Interviewer: The target is an HTH asnC-type domain-containing protein from Actinomycetes: MTTIDELDADLVSALSEDPRKSVMELAHRLRVSRNTIHARLSRLSAAGIVVGYSVRVGMVDVGVPVEAFVDIELAQGALQAVIDALGMMPNVLEVHVTTGRADLMVRIAARTHEELQHLIQEMYDIEGVNRTTTHIALSTPVPYRVGPLLKRLTRAAGRGRSGG

The starting design is a 63-residue minibinder: DDDDEEIVVSITLDNPDKEEMAAAFEIAFSIADAFRKAQKKLKKDGKKRTLILRLTFRKRKKN

Predicted starting complex, target first:
Amino acid sequence: MTTIDELDADLVSALSEDPRKSVMELAHRLRVSRNTIHARLSRLSAAGIVVGYSVRVGMVDVGVPVEAFVDIELAQGALQAVIDALGMMPNVLEVHVTTGRADLMVRIAARTHEELQHLIQEMYDIEGVNRTTTHIALSTPVPYRVGPLLKRLTRAAGRGRSGG
Amino acid sequence: DDDDEEIVVSITLDNPDKEEMAAAFEIAFSIADAFRKAQKKLKKDGKKRTLILRLTFRKRKKN
């Protein structure tokens, strides 16, 4: 496993905030040379630590503010068929197969409460689905992020201790 | 007590039809809205409560 340091963690955090930051902006913010930024980005990508970039979407602002998490209990032998059916639904943001039995945890987003209702009915009607339990998301006080974890993992390494 | 307090509302229906599912969601969202309004009033006291809503729809054999 490639060792990362505090500079690597800070670089990933800056790019997580805005992946379009220029090398010049990153160098200025992190107080290192542009050549250092280039070298670190290249190394992180080659090591598989930075695997890609994505756009964060303000779901409320694009009109899709309703979020729910759905636990699904499956009939025996239904796993792949149900996963395939869920994958055809645009409102399904992610599907996780949990350990043990072939139960699923599904994250969905909807434009309205009525759309959420119809989505749950559609999921319930999938052959092989025995039970749905819907948890309606009232807020997301801690959104998905990796920065704090990477900062913790690199605190002892400092900025001069690179596994690289 | 001083622990975070949770209010859990669970609605479980066996073999619901479309109208029954709609009613369950209507109830759930009405509760969520009432909780949001009540939470604003309670902020003055420093108490914070978490609402957890669960809607479970089960397929059960009738035979």

How does it sit?

Designer: All structures and binding outcomes here are computed, not measured. Residue numbers above 63 belong to the target, the rest to the binder. The binder's second strand pairs with the target's backbone at Asn130, Thr132 and Thr134. Its helix lays Met21, Phe25 and Phe29 along the target helix spanning His113 to Tyr124. This is our first baseline.

Interviewer: How does Pro16Ser+Phe29Gln+Phe57Leu compare?

Designer: It probably falls far below the baseline. Pro16 rests on target Tyr124, Phe29 on His113, Leu116 and Ile136, and Phe57 on Ile120 and Tyr124. The variant has no reliable placement, so lost hydrophobic packing is only an inference.

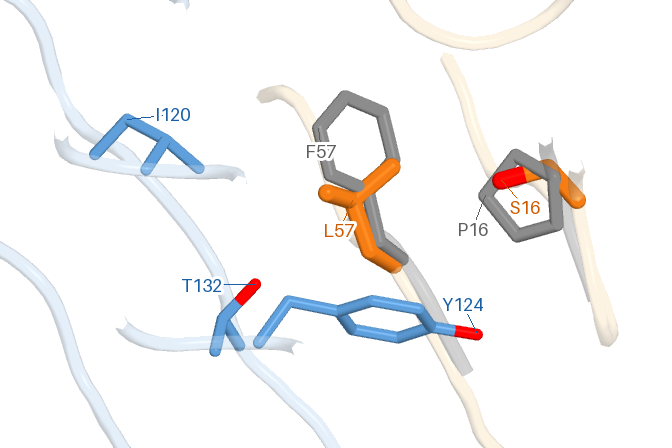
Phe57Leu and Pro16Ser, with old side chains gray, new ones orange, and target Ile120, Tyr124 and Thr132 blue. Dashes in these pictures mark polar contacts in a single prediction; the discussion ignores those that don't recur across predictions.

Interviewer: Would you expect Pro16Met+Lys18Leu to bind less well?

Designer: Yes, much weaker binding is expected. Pro16 and Lys18 contact target Tyr124 and Gln121 respectively. Proline may stiffen the binder's loop, but the new arrangement is too uncertain to tell.

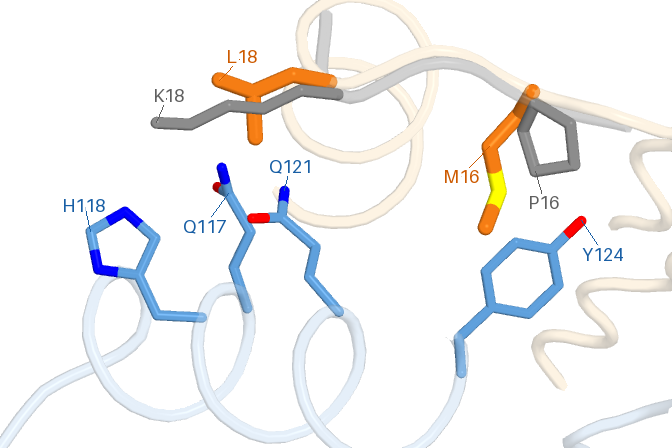
Lys18Leu and Pro16Met near target Gln121 and Tyr124.

Interviewer: Explain what Ala28Lys+Arg54Lys+Arg58Leu does.

Designer: It impairs predicted binding, leaving the new contacts unclear. The original arginines lie against target Arg131, Thr133 and His135. Ala28 grazes Ile136, where a long, charged lysine may fit poorly.

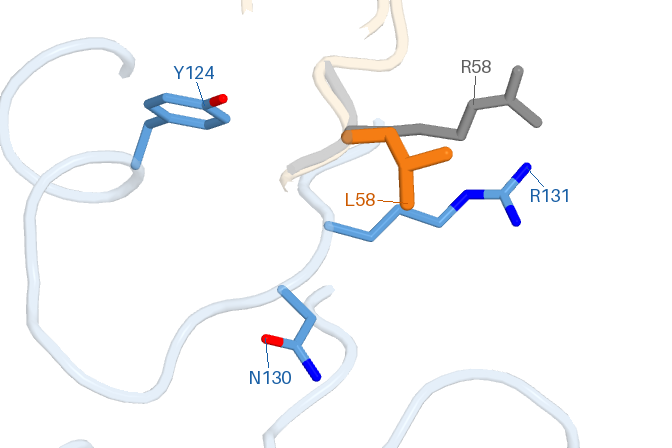
Arg58Leu beside target Tyr124, Asn130 and Arg131.

Interviewer: Is Pro16Phe+Lys18His+Arg54Ser likely to hurt?

Designer: Yes, it likely hurts badly. It replaces side chains touching target Tyr124, Gln121, Thr133 and His135. No dependable complex emerges, and I cannot blame any one change.

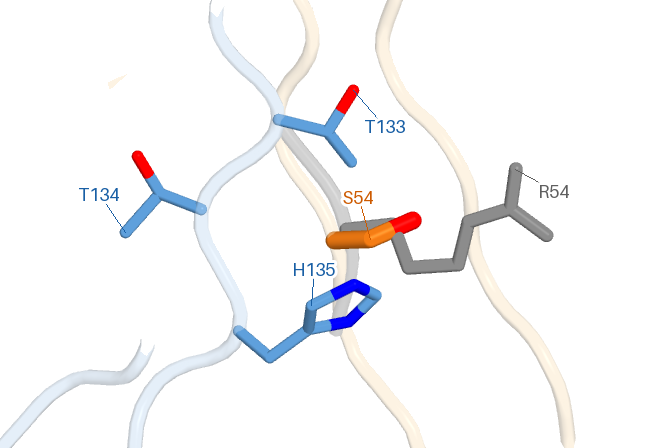
Arg54Ser beside target Thr133, Thr134 and His135.

Interviewer: Does Met21Ile+Phe25Gln+Leu55Tyr enhance predicted binding?

Designer: No, predicted binding drops. In the baseline, Met21 meets target Gln121 and Tyr124, Phe25 covers Leu116, Gln117 and Ile120, and Leu55 pairs with Thr134. Polar glutamine may suit Phe25's largely greasy patch poorly, though the variant's placement is unresolved.

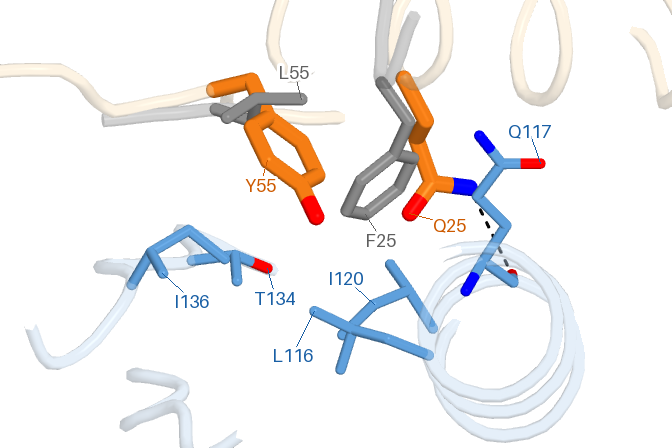
Leu55Tyr and Phe25Gln near target Leu116, Ile120 and Thr134.

Interviewer: Evaluate Arg54Ser+Leu55Val.

Designer: It probably outperforms the baseline, and replaces it. Serine only brushes target Thr133 and His135, where arginine packs, while Val55 keeps the backbone hydrogen bond to Thr134. Phe25 trades Leu116 for Thr134. Valine's preference for strands may steady the pairing, but neither change is tried alone.

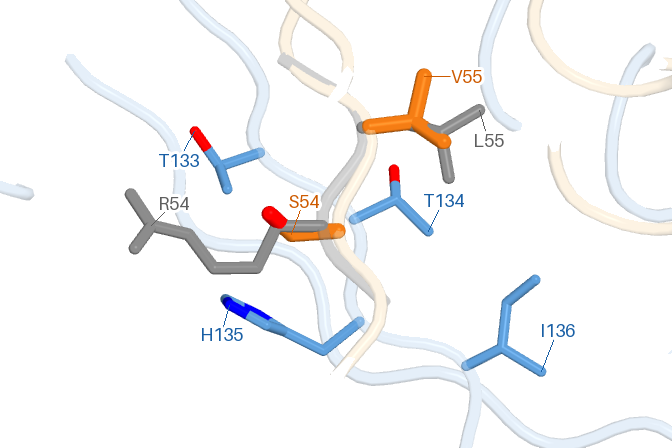
Leu55Val and Arg54Ser along target Thr133 to Ile136.

Interviewer: Is weaker binding predicted for Ala32Ile+Arg49Leu+Arg58Glu?

Designer: No, better binding is predicted, and this becomes the baseline. Ile32 reaches target Ile136 and Leu138, which alanine does not. Glu58 keeps its backbone bond to Tyr124 and removes a positive charge beside Arg131, plausibly easing repulsion. Phe25 gains Ile136, and Arg36 bonds to Leu138's backbone. Position 49 makes no lasting contact either way.

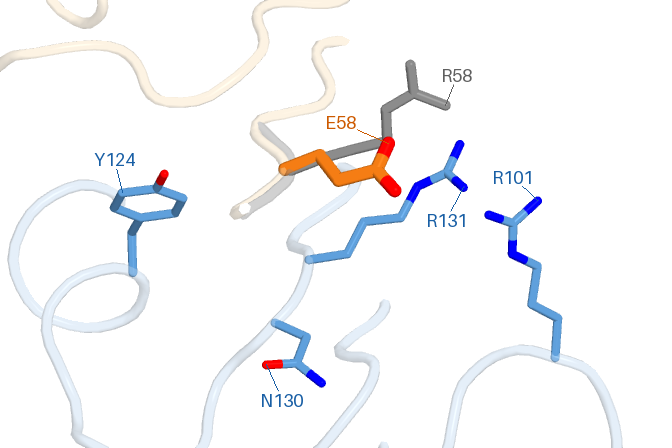
Arg58Glu near target Arg101, Tyr124 and Arg131.

Interviewer: What does Phe25Ile+Thr56Tyr+Lys59Leu do?

Designer: It sharply impairs predicted binding, with no trustworthy placement. It removes Phe25's broadly packed ring and the threonine that hydrogen-bonds to target Thr133. Leucine also cannot reproduce Lys59's side-chain bonds to the backbone of Tyr124, Ile126 and Val129. Any of these could matter.

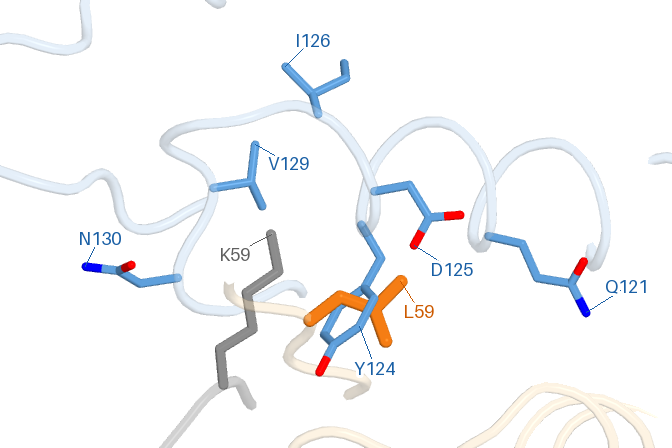
Lys59Leu, overlaid on the earlier design's pose, near target Tyr124, Ile126 and Val129.

Interviewer: Is Asn15Gln+Leu53Phe likely to harm the interaction?

Designer: Yes, it likely does. Position 15 skims target Tyr124 either way. Leu53's backbone hydrogen bond to His135 gives way to glancing contact with Thr134 and His135, so the bulkier ring may disturb the strand.

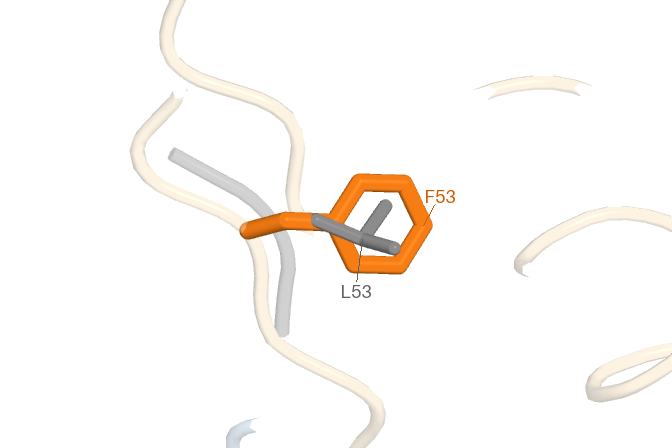
Leu53Phe, with no target residue near enough to draw.

Interviewer: Does Asn15Ala+Ile32Leu+Glu58Arg improve modelled binding?

Designer: No, it reduces modelled binding. Ala15 still skims target Tyr124, but Leu32 holds only Leu138, and Arg58 again puts like charge beside Arg131. Phe25 also loses Ile136, and Arg36 its bond to Leu138. Poorer packing and repulsion may both contribute.

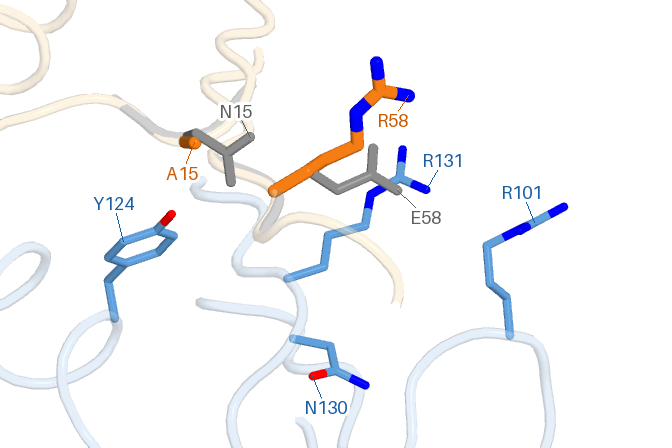
Glu58Arg and Asn15Ala near target Tyr124 and Arg131.

Interviewer: How does Ile32Trp+Phe35Leu+Lys59Gly compare?

Designer: It probably underperforms the baseline by a wide margin. Positions 32 and 25 both lose target Ile136, and position 35 loses its faint touch on Leu138. Gly59 gives up all of lysine's hydrogen bonds, including the backbone pairing with Asn130, which may loosen the strand's end.

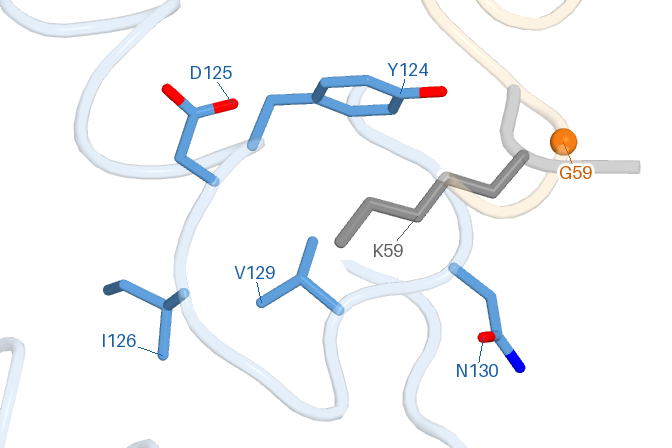
Lys59Gly near target Tyr124, Val129 and Asn130.

Interviewer: Would you expect Asp3Asn+Phe35Tyr+Arg36Phe to bind less well?

Designer: No, better binding is expected, making this the baseline. Position 35 goes from grazing target Leu138 to resting against it, and Phe36 packs there instead of hydrogen-bonding to its backbone. Phe25 regains Leu116, while position 3 stays out of the interface. Aromatic cover for that hydrophobic leucine is a plausible explanation.

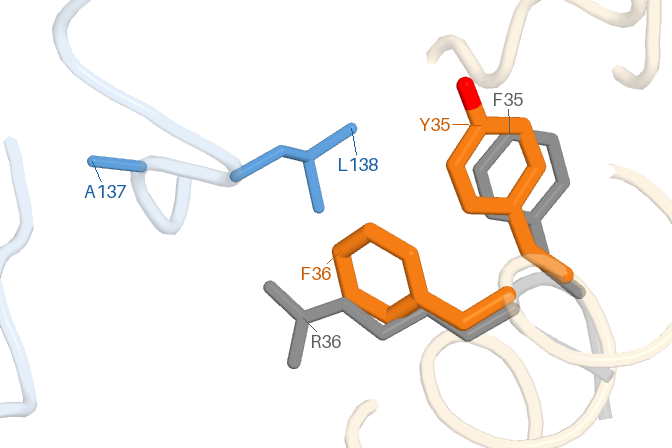
Arg36Phe and Phe35Tyr beside target Ala137 and Leu138.

Interviewer: Explain the effect of Lys18Tyr+Met21Ile+Lys59Glu.

Designer: It greatly weakens predicted binding. Tyr18 hydrogen-bonds to target His118 instead of Gln121, and Ile21 loses Tyr124. Glu59 retains only Asn130. Its carboxylate cannot donate hydrogen bonds to backbone carbonyls as lysine can, which may explain part of the loss.

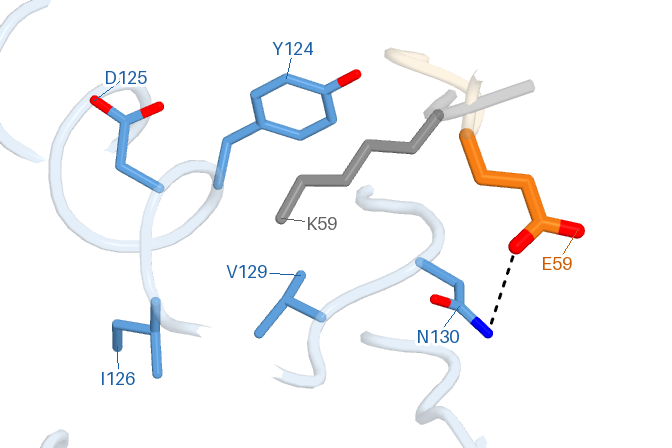
Lys59Glu near target Tyr124, Ile126, Val129 and Asn130.

Interviewer: Is Met21Gln+Phe25Met+Asp33Ala likely to hurt?

Designer: Yes, it likely hurts. Gln21 keeps methionine's partners and position 33 has none, but Met25 loses target Leu116, Thr134 and Ile136. New contacts from Ala22 to Gln117 and Thr56 to Thr133 apparently do not compensate.

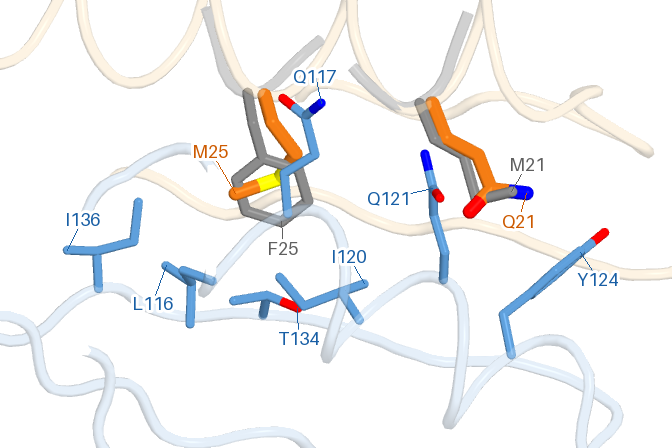
Phe25Met and Met21Gln near target Leu116, Ile120, Gln121 and Tyr124.

Interviewer: Is Phe25Met+Lys40Ala expected to enhance binding?

Designer: No, computed binding falls. Met25 again reaches only target Gln117 and Ile120. Position 40 has no steady partner before or after, so losing the ring's breadth is the likelier cause.

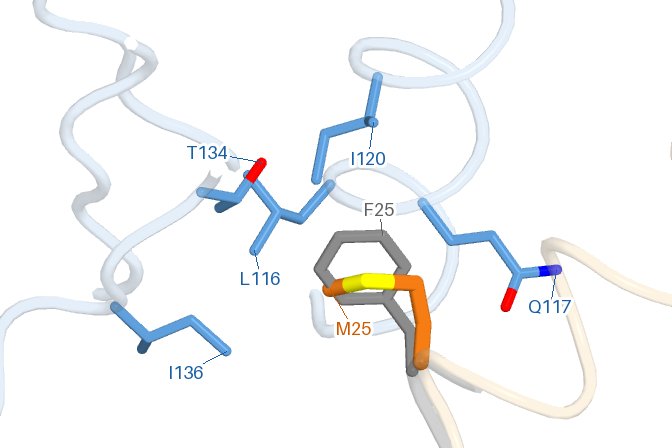
Phe25Met among target Leu116, Gln117, Ile120, Thr134 and Ile136.

Interviewer: Evaluate Ala22Asp+Phe25Met+Phe57Leu.

Designer: It probably does far worse than the baseline. Asp22 gains a backbone bond to target Gln117, while Lys18 loses its own to Gln121. Met25 loses only Thr134 here. Leu57 stays paired with Thr132 but no longer reaches Ile120, so removing both rings may leave that area underfilled.

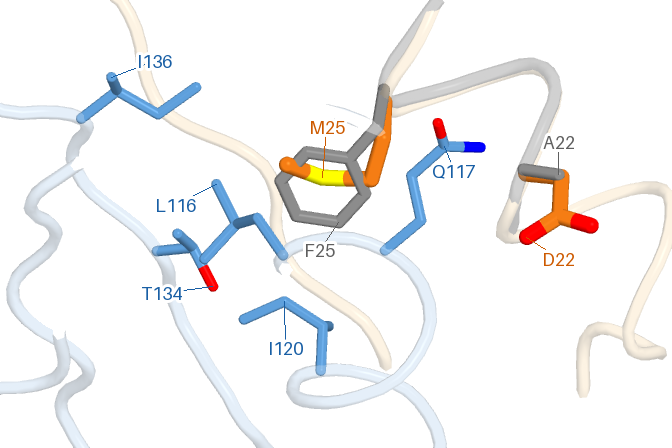
Phe25Met and Ala22Asp near target Gln117, Ile120 and Thr134.

Interviewer: Is weaker binding expected from Asn15Asp+Phe29Lys?

Designer: Yes, weaker binding is predicted. Position 15 still just brushes target Tyr124. Lys29 keeps His113 but loses Val66, Leu116 and Ile136, hydrophobic residues that presumably suit a ring better than a charge.

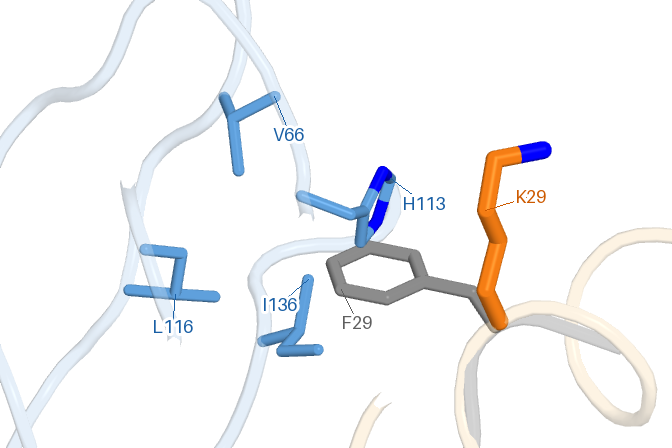
Phe29Lys near target Val66, His113, Leu116 and Ile136.

Interviewer: What does Met21Gln+Gln39Lys do?

Designer: It leaves predicted binding about the same, so the baseline stays. Gln21 keeps target Gln121 but loses Tyr124, Phe25 loses Leu116, and position 39 remains without a steady contact. The contacts do not explain why these losses are tolerated.

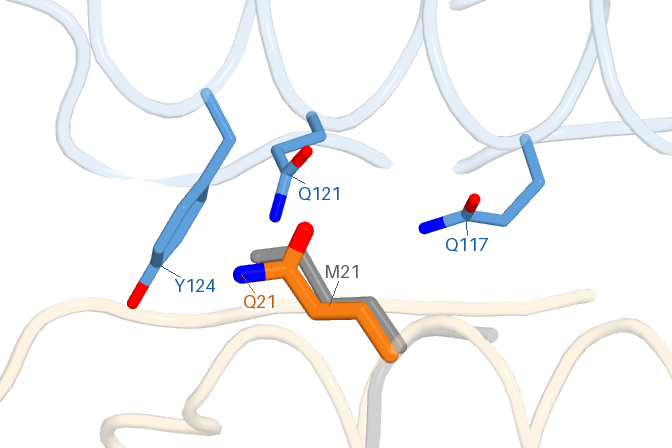
Met21Gln near target Gln117, Gln121 and Tyr124.

Interviewer: Which design is best overall?

Designer: The one carrying Arg54Ser+Leu55Val, Ala32Ile+Arg49Leu+Arg58Glu and Asp3Asn+Phe35Tyr+Arg36Phe. It is predicted to bind far better than the start, with a confidently modelled interface in which Glu58 forms a salt bridge with target Arg131.

Its sequence is: DDNDEEIVVSITLDNPDKEEMAAAFEIAFSIIDAYFKAQKKLKKDGKKLTLILSVTFEKRKKN

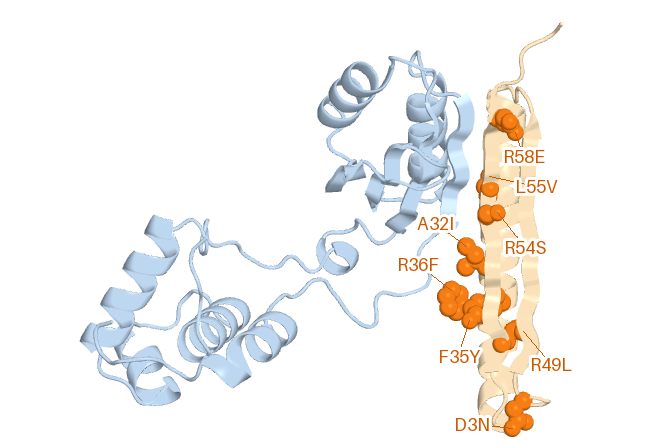
The final complex, with the target pale blue, the binder pale orange and side chains that differ from the start as orange spheres.

Interviewer: What does this target want from a binder?

Designer: The predictions favor a strand paired with target Asn130, Thr132 and Thr134, alongside a helix with a broad hydrophobic face. On the strand, they favor Lys59 donating hydrogen bonds to the target's backbone, an acidic residue at 58 beside Arg131, Phe57 on Ile120 and Tyr124, Thr56 bonding to Thr133, and compact residues at 54 and 55.

On the helix, they favor phenylalanines at 25 and 29 across target Leu116, Ile120 and Ile136, isoleucine at 32 bridging Ile136 and Leu138, and aromatics at 35 and 36 against Leu138. Position 21 appears to tolerate glutamine.

Because the changes come in groups, each preference is an inference. Still, every design that replaces Pro16, Phe25, Phe29, Phe57 or Lys59 is predicted to bind less well, so the predictions favor keeping them, and keeping positive charge away from target Arg131.